# A helical minibinder against an MmcQ/YjbR family protein

A tryptophan in a loop marks one end of the site on this target, an MmcQ/YjbR family DNA-binding protein. From there the surface runs past basic side chains and a patch of leucines and aromatic rings to a short stretch containing two prolines.

Target sequence: MFDHTLNFCRSLPAVNTDQKWDDELRFYVGEKLFCMLALNPPHKISFKCVQAQFHQLISTPGIVPAPHLARYHWVQLKQDDILPENELMQLLQKAYEITVSSLPPVEQEKIQNSKMPV

Starting minibinder, 93 residues: SNLTLAEVESAIKETEFDIENAKMELVVLQADYDELMAWKAQNPNLPEDSEPFKAFVSKRAGLIGQQRAKARRLAELRARLQELLAEQARLQN

Structure prediction before any mutation:
Amino acid sequence: MFDHTLNFCRSLPAVNTDQKWDDELRFYVGEKLFCMLALNPPHKISFKCVQAQFHQLISTPGIVPAPHLARYHWVQLKQDDILPENELMQLLQKAYEITVSSLPPVEQEKIQNSKMPV
Amino acid sequence: SNLTLAEVESAIKETEFDIENAKMELVVLQADYDELMAWKAQNPNLPEDSEPFKAFVSKRAGLIGQQRAKARRLAELRARLQELLAEQARLQN
């Protein structure tokens, strides 16, 4: 699951990756953080949610409010295999989309155009 | 300047999201800082010329720099929000 999550987040348009020392990969779009992926087992995964999805997810065993980030509706998967791959990828896609939708329309246009550079 | 009421309201929403995001990222940076300092407290006798000590100094300086930059950004966003709220009030009268 770790490699699939890493590859999926990297494949999203205009995503920048930053590494917190040897501990964690952090994924940004428009300089806004949307996902954090632990480099070391059990490869915890933290990401932004819509408020309704946040409340639904934290009722699942192994999914908790992300440490310090509950008020921002971030969840943390305690290990990388709690959810089916397709469900996790849909949630990560949504985290990315929430973040993109918060950008100015000009910045959203630039992201759309980065898929098809001149 | 020449924004319509709808454009001002859109800019308010965007600025509010940016404020919440900056606040969230400051929480992340503070957690990183606290973790680093806890690690240092568990390693109090590192020689100053050791690689772990040099890495600590570099990491701490980087985090402080990032915290200061994000705090400045948050202050700018709050000032922007106040300007937009004043313009909204003017356009609604």

All structures and outcomes described here were computed, and none was measured in an experiment.

In the starting model, binder helix 1 lay along the site. Its Met24, Val27 and Val28 covered the patch formed by target Leu33, His68, Leu69, Tyr72 and Trp74, while its acidic residues paired with target Lys20, Arg26, Lys32 and Arg71. Helix 2 reached the target's loop tryptophan, Trp21. Each candidate carried one substitution in the working design, meaning the best so far, and replaced that design only if superior by the score.

## 1. E14Y

The E14Y candidate was far inferior to the starting design by the score. Binder Glu14, on helix 1, had only grazed target Pro104 and Pro105. With tyrosine there, the binder could no longer be placed reliably on the target. Losing so faint a contact does not explain so large a drop.

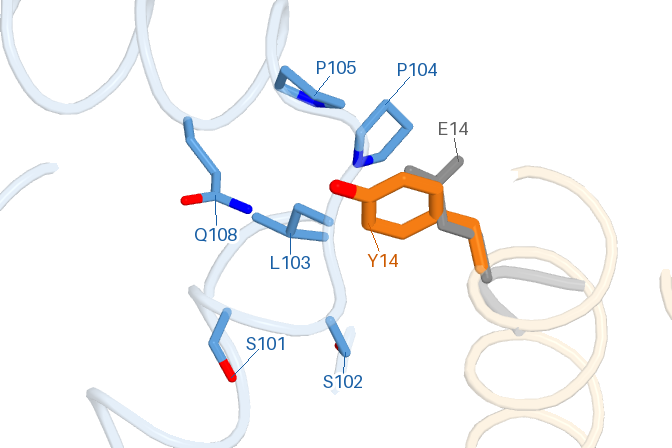
E14Y laid onto the earlier design's pose, with the old side chain in gray, the new one in orange, and target residues Ser101 to Pro105 and Gln108 in blue. Only one of the repeated predictions is pictured each time, with dashes for its possible hydrogen bonds; only those that persist from model to model count as bonds in the text.

## 2. K59R

By the score, K59R on helix 2 proved much inferior. Binder Lys59 had rested against target Trp21, whereas the arginine variant had no dependable pose. The positive charge was preserved, so the difficulty probably lay in fitting a broad guanidinium group where a slender lysine had met the ring.

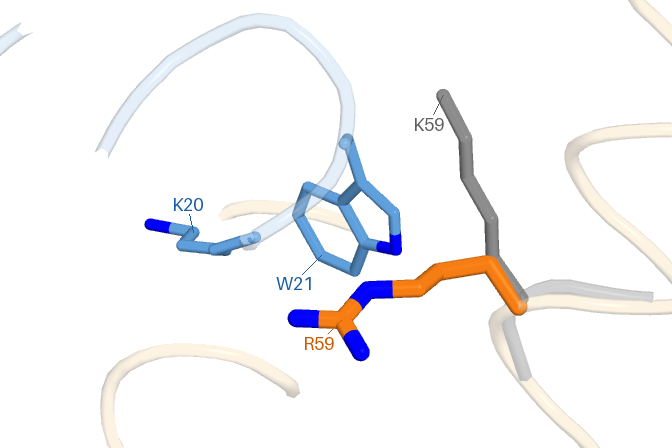
K59R superposed on the earlier design's pose, beside target Lys20 and Trp21.

## 3. D32M

D32M gave a candidate that was inferior by a wide margin. Binder Asp32, on helix 1, had leaned on target Lys20 and formed salt bridges with both Lys20 and Arg26. Methionine has no charge to offer these basic strand residues, which may be why no convincing complex emerged.

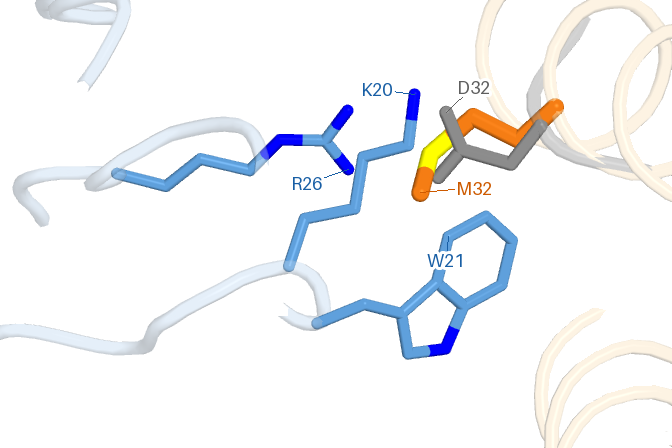
D32M overlaid on the earlier design's pose, with target Lys20, Trp21 and Arg26.

## 4. E14F

With E14F, the design was again far inferior by the score. The light touch of binder Glu14 on target Pro104 and Pro105 gave way to an uncertain placement of the whole binder. Since phenylalanine behaved like tyrosine here, the tyrosine hydroxyl was unlikely to have caused the earlier drop.

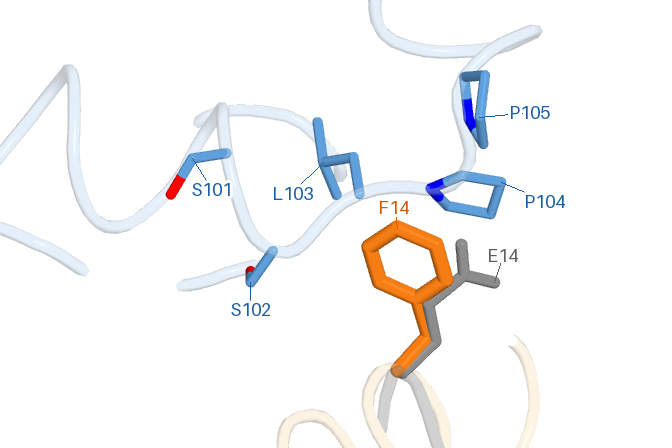
E14F laid onto the earlier design's pose, next to target Ser101 through Pro105.

## 5. N21H

N21H was superior by the score and became the working design. Binder Asn21, in the middle of helix 1, had lain against target Lys32. Histidine kept that contact, reached target Leu33 and hydrogen-bonded to its backbone. Elsewhere, binder Phe17 gained contact with target Lys48, and binder Glu25 settled against target Leu33. An imidazole offers both a flat face and polar nitrogens, a combination that plausibly suited a strand with accessible backbone.

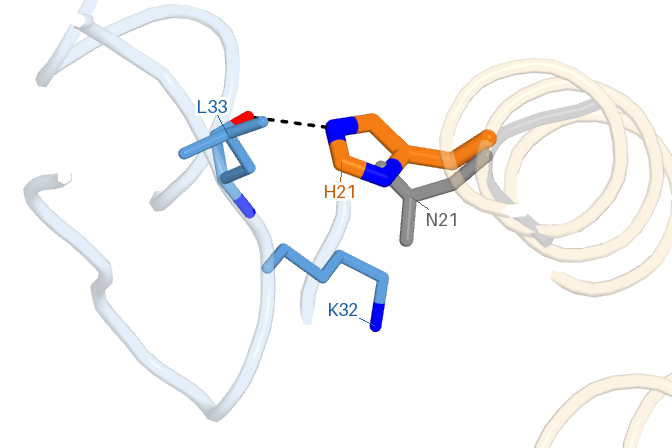
N21H shown with target Lys32 and Leu33.

## 6. K59H

Made on the new working design, K59H came out far inferior. Binder Lys59 had been lying against target Trp21, and with histidine the complex could not be modelled with confidence. Histidine is shorter than lysine and mostly neutral. Taken with the arginine result, this suggested that lysine's long, flexible chain fitted the indole in a way neither replacement could copy.

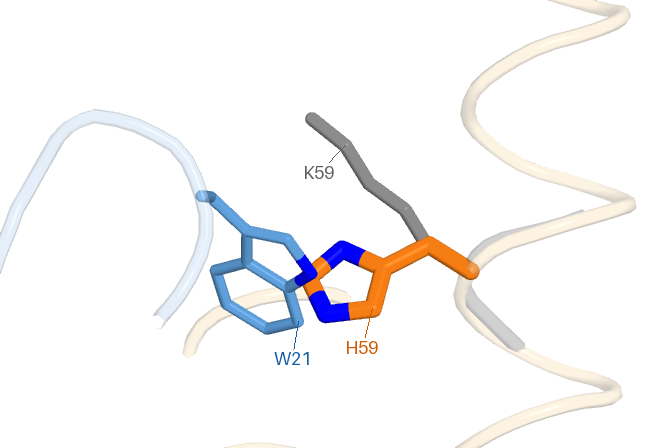
K59H superposed on the earlier design's pose, beside target Trp21.

## 7. E25M

The score rated E25M superior, and it was carried forward with N21H. Binder Glu25 had touched target Leu33 and hydrogen-bonded to its backbone; methionine kept the packing and gave up the bond. Binder Met24 regained its starting contact with target Leu33, while binder His21 stopped packing there and binder Val27 lost target Leu69. A nonpolar side chain may have been easier to bury beside a leucine than a carboxylate, even at the price of a hydrogen bond.

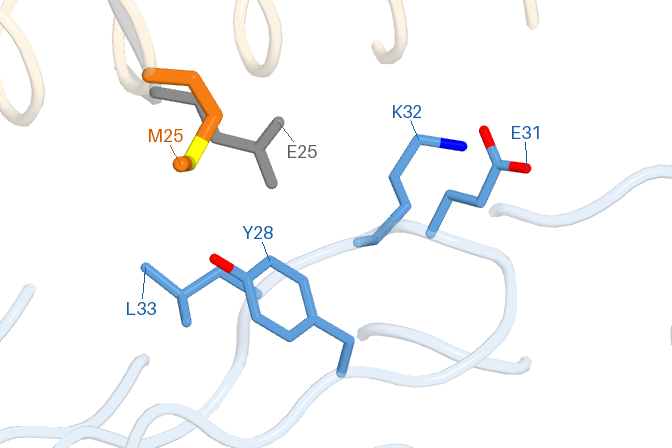
E25M among target Tyr28, Glu31, Lys32 and Leu33.

## 8. E14Y

E14Y, now made on the N21H/E25M background, was superior by the score and joined the working design. Binder Glu14 had by this stage been resting on target Pro104. Tyrosine spread across target Ser102, Leu103, Pro104 and Pro105. Binder Val27 also recovered target Leu69, while binder Phe17 lost a contact with target Lys32.

Aromatic rings stack well on prolines, which could account for the gain. Yet the same substitution had been far inferior in the starting design. Perhaps the changes at binder positions 21 and 25 had seated the helix so that the ring could use this surface, although their separate roles were not tested.

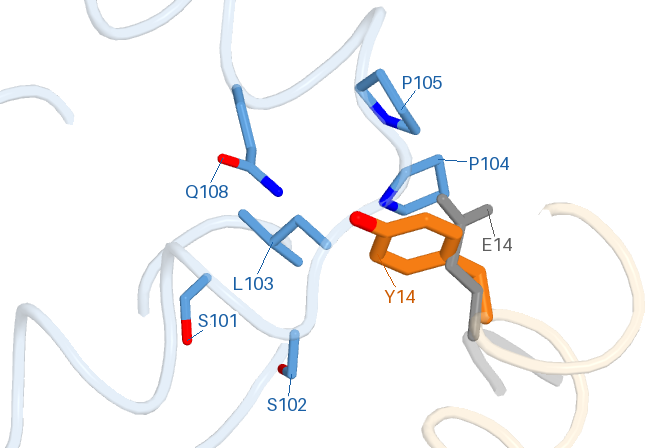
E14Y with target Ser101 through Pro105 and Gln108.

## 9. D18G

D18G left the candidate far inferior to the working design, now E14Y/N21H/E25M. Binder Asp18 had formed a salt bridge with target Lys32, and glycine made no lasting contact with the target. Losing the charge pair was a likely cause, but glycine also tends to destabilize helices, and the two effects could not be separated.

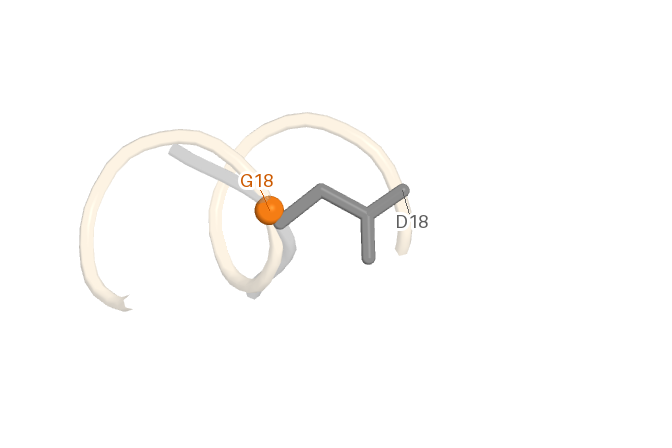
D18G with the old binder laid onto the new pose and no target residue near enough to be drawn.

## 10. D32L

The D32L substitution was heavily inferior by the score. It removed the carboxylate through which binder Asp32 paired with target Lys20 and Arg26, and no trustworthy pose remained. Leucine branches much as aspartate does, so a similar shape without the charge was apparently not enough.

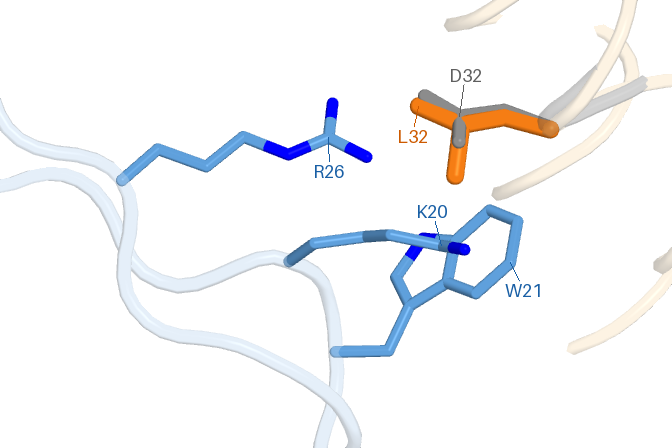
D32L overlaid on the earlier design's pose, near target Lys20, Trp21 and Arg26.

## 11. K23F

K23F scored about level with the working design and was not kept. Binder Lys23 had sat close to the like charge of target Arg71. Phenylalanine removed that pairing but only brushed target Tyr72, which binder Glu20 now also contacted. The apparent repulsion may have cost little, since a flexible lysine can turn toward solvent.

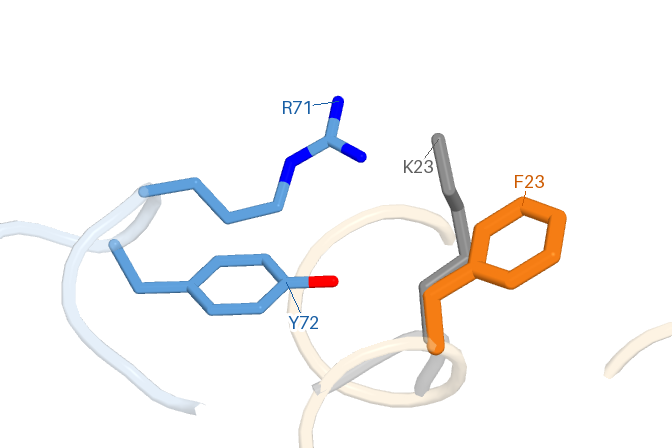
K23F beside target Arg71 and Tyr72.

## 12. K23H

By the score, K23H was essentially equivalent to the working design. Histidine likewise replaced the binder's positive charge near target Arg71 with a glancing touch on target Tyr72, and binder Glu20 again met that tyrosine. Two different rings giving the same result suggested that binder position 23 was peripheral.

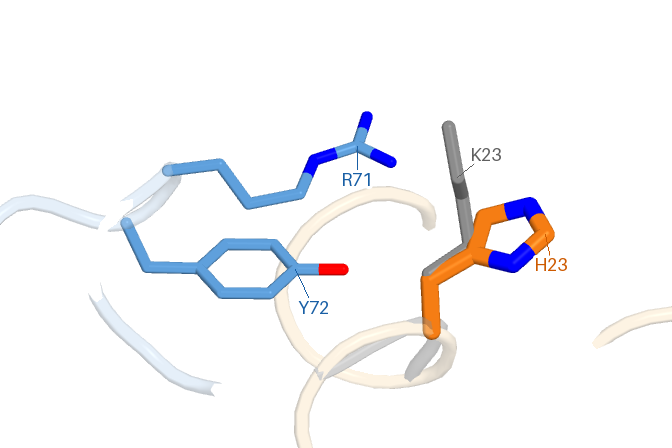
K23H shown with target Arg71 and Tyr72.

## 13. D32E

D32E turned out far inferior by the score. Glutamate retained the charge that binder Asp32 had presented to target Lys20 and Arg26, yet the binder's position became uncertain. One extra methylene presumably put the carboxylate out of register. Together with methionine and leucine, this pointed to a need for both negative charge and short reach.

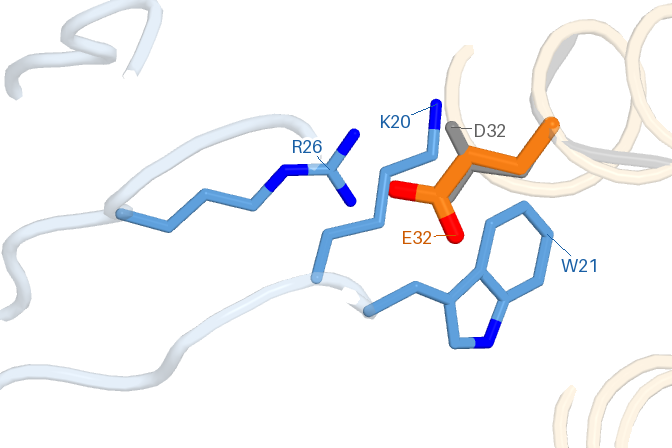
D32E laid onto the earlier design's pose, with target Lys20, Trp21 and Arg26.

## 14. H21N

The reversion H21N made little difference to the score, so histidine stayed. Binder Asn21 still lay against target Lys32, but the hydrogen bond to the target's Leu33 backbone disappeared, as did the contact of binder Met24 with that leucine. Histidine's earlier advantage evidently depended on context; with Tyr14 and Met25 present, the binder may have had enough support elsewhere.

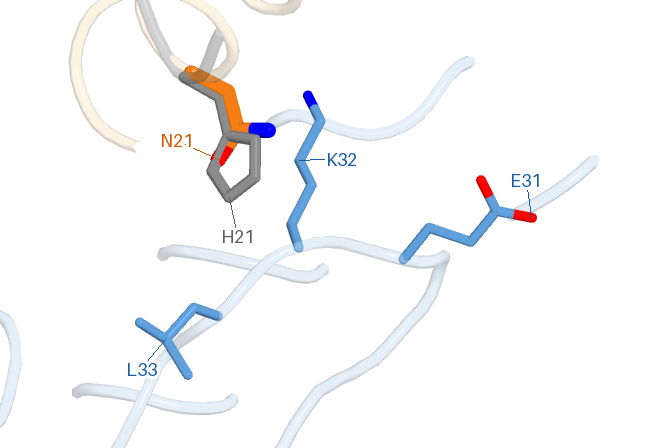
H21N next to target Glu31, Lys32 and Leu33.

## 15. F17Y

F17Y was roughly on a par with the working design and was set aside. Binder residue 17 rested on target Ser102 whether it was phenylalanine or tyrosine. The added hydroxyl found no new partner on the target, consistent with the unchanged standing.

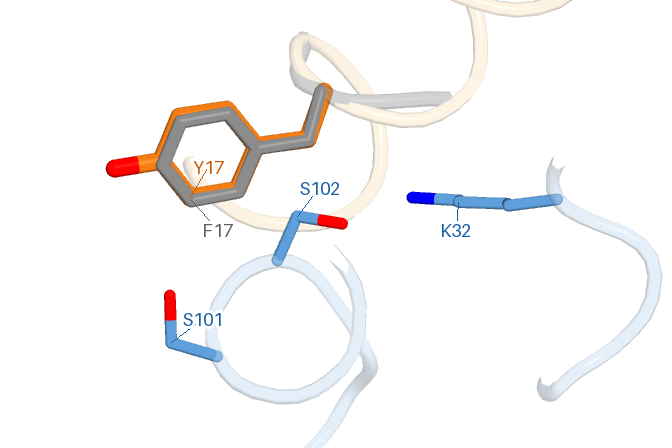
F17Y with target Lys32, Ser101 and Ser102.

## 16. A31T

The A31T candidate was neither clearly superior nor clearly inferior, and alanine was retained. Binder Ala31 had scarcely reached target His68, whereas threonine made fuller contact with it. That small addition seemed to bring no net benefit, possibly because threonine is less comfortable in a helix.

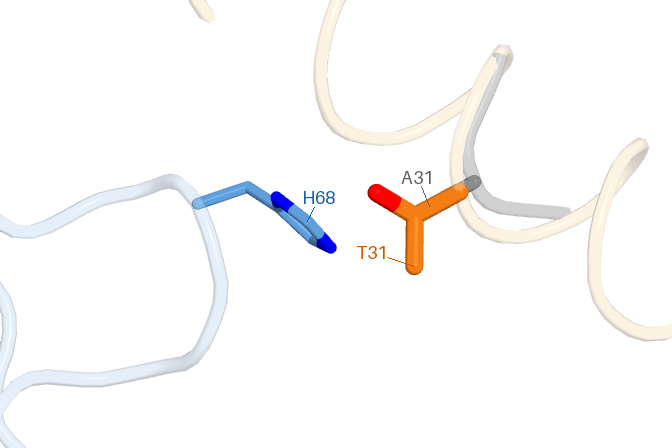
A31T beside target His68.

## 17. F17D

F17D approximately tied with the working design by the score and was not adopted. Aspartate at binder position 17 touched target Ser102, as phenylalanine had. That a small acid could stand in for a large ring suggested that little depended on aromatic packing here.

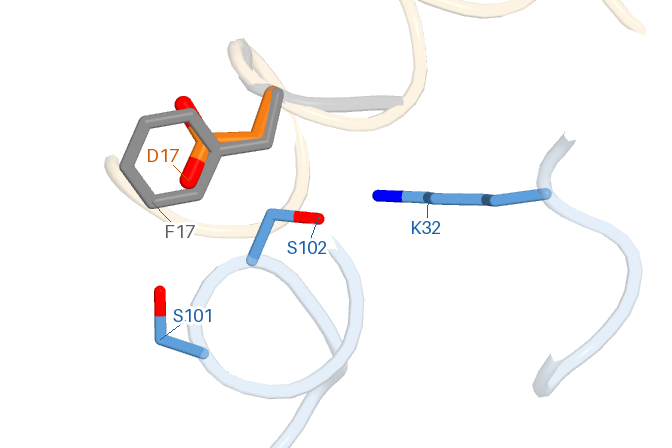
F17D near target Lys32, Ser101 and Ser102.

## The resulting design and the target's preferences

The best design of the series was E14Y/N21H/E25M, far superior to the start by the score and with a confidently predicted interface.

Final sequence: SNLTLAEVESAIKYTEFDIEHAKMMLVVLQADYDELMAWKAQNPNLPEDSEPFKAFVSKRAGLIGQQRAKARRLAELRARLQELLAEQARLQN

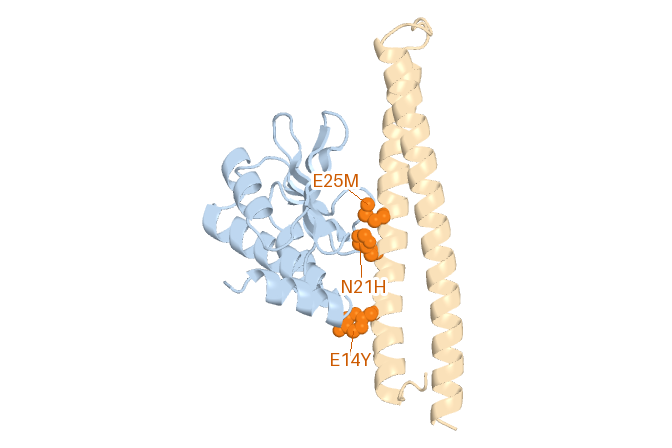
The whole final complex, with the target in pale blue, the binder in pale orange and the E14Y/N21H/E25M side chains as orange spheres.

The predictions favored a helix with a nonpolar centre and accurately placed acids on either side. Binder Asp32, facing target Lys20 and Arg26, tolerated none of methionine, leucine or even glutamate. Binder Asp18, paired with target Lys32, was strongly preferred to glycine. On helix 2, position 59 called for lysine against target Trp21, with arginine and histidine both to be avoided.

In the centre, the models preferred methionine to glutamate at binder position 25, against target Leu33. Binder Met24, Val27 and Val28 covered the surrounding hydrophobic patch, and binder Leu36 and Leu63 lay against target Trp21, although none of these was varied. Histidine at binder position 21 supplied a hydrogen bond to the target backbone, but asparagine did about as well in the final context. Binder positions 17, 23 and 31 accepted the replacements tried without benefiting from them.

At the target's Pro104 and Pro105, the predictions favored tyrosine in binder position 14, but only in the design that already carried N21H/E25M. An aromatic ring there was best avoided until the centre of the helix had been improved.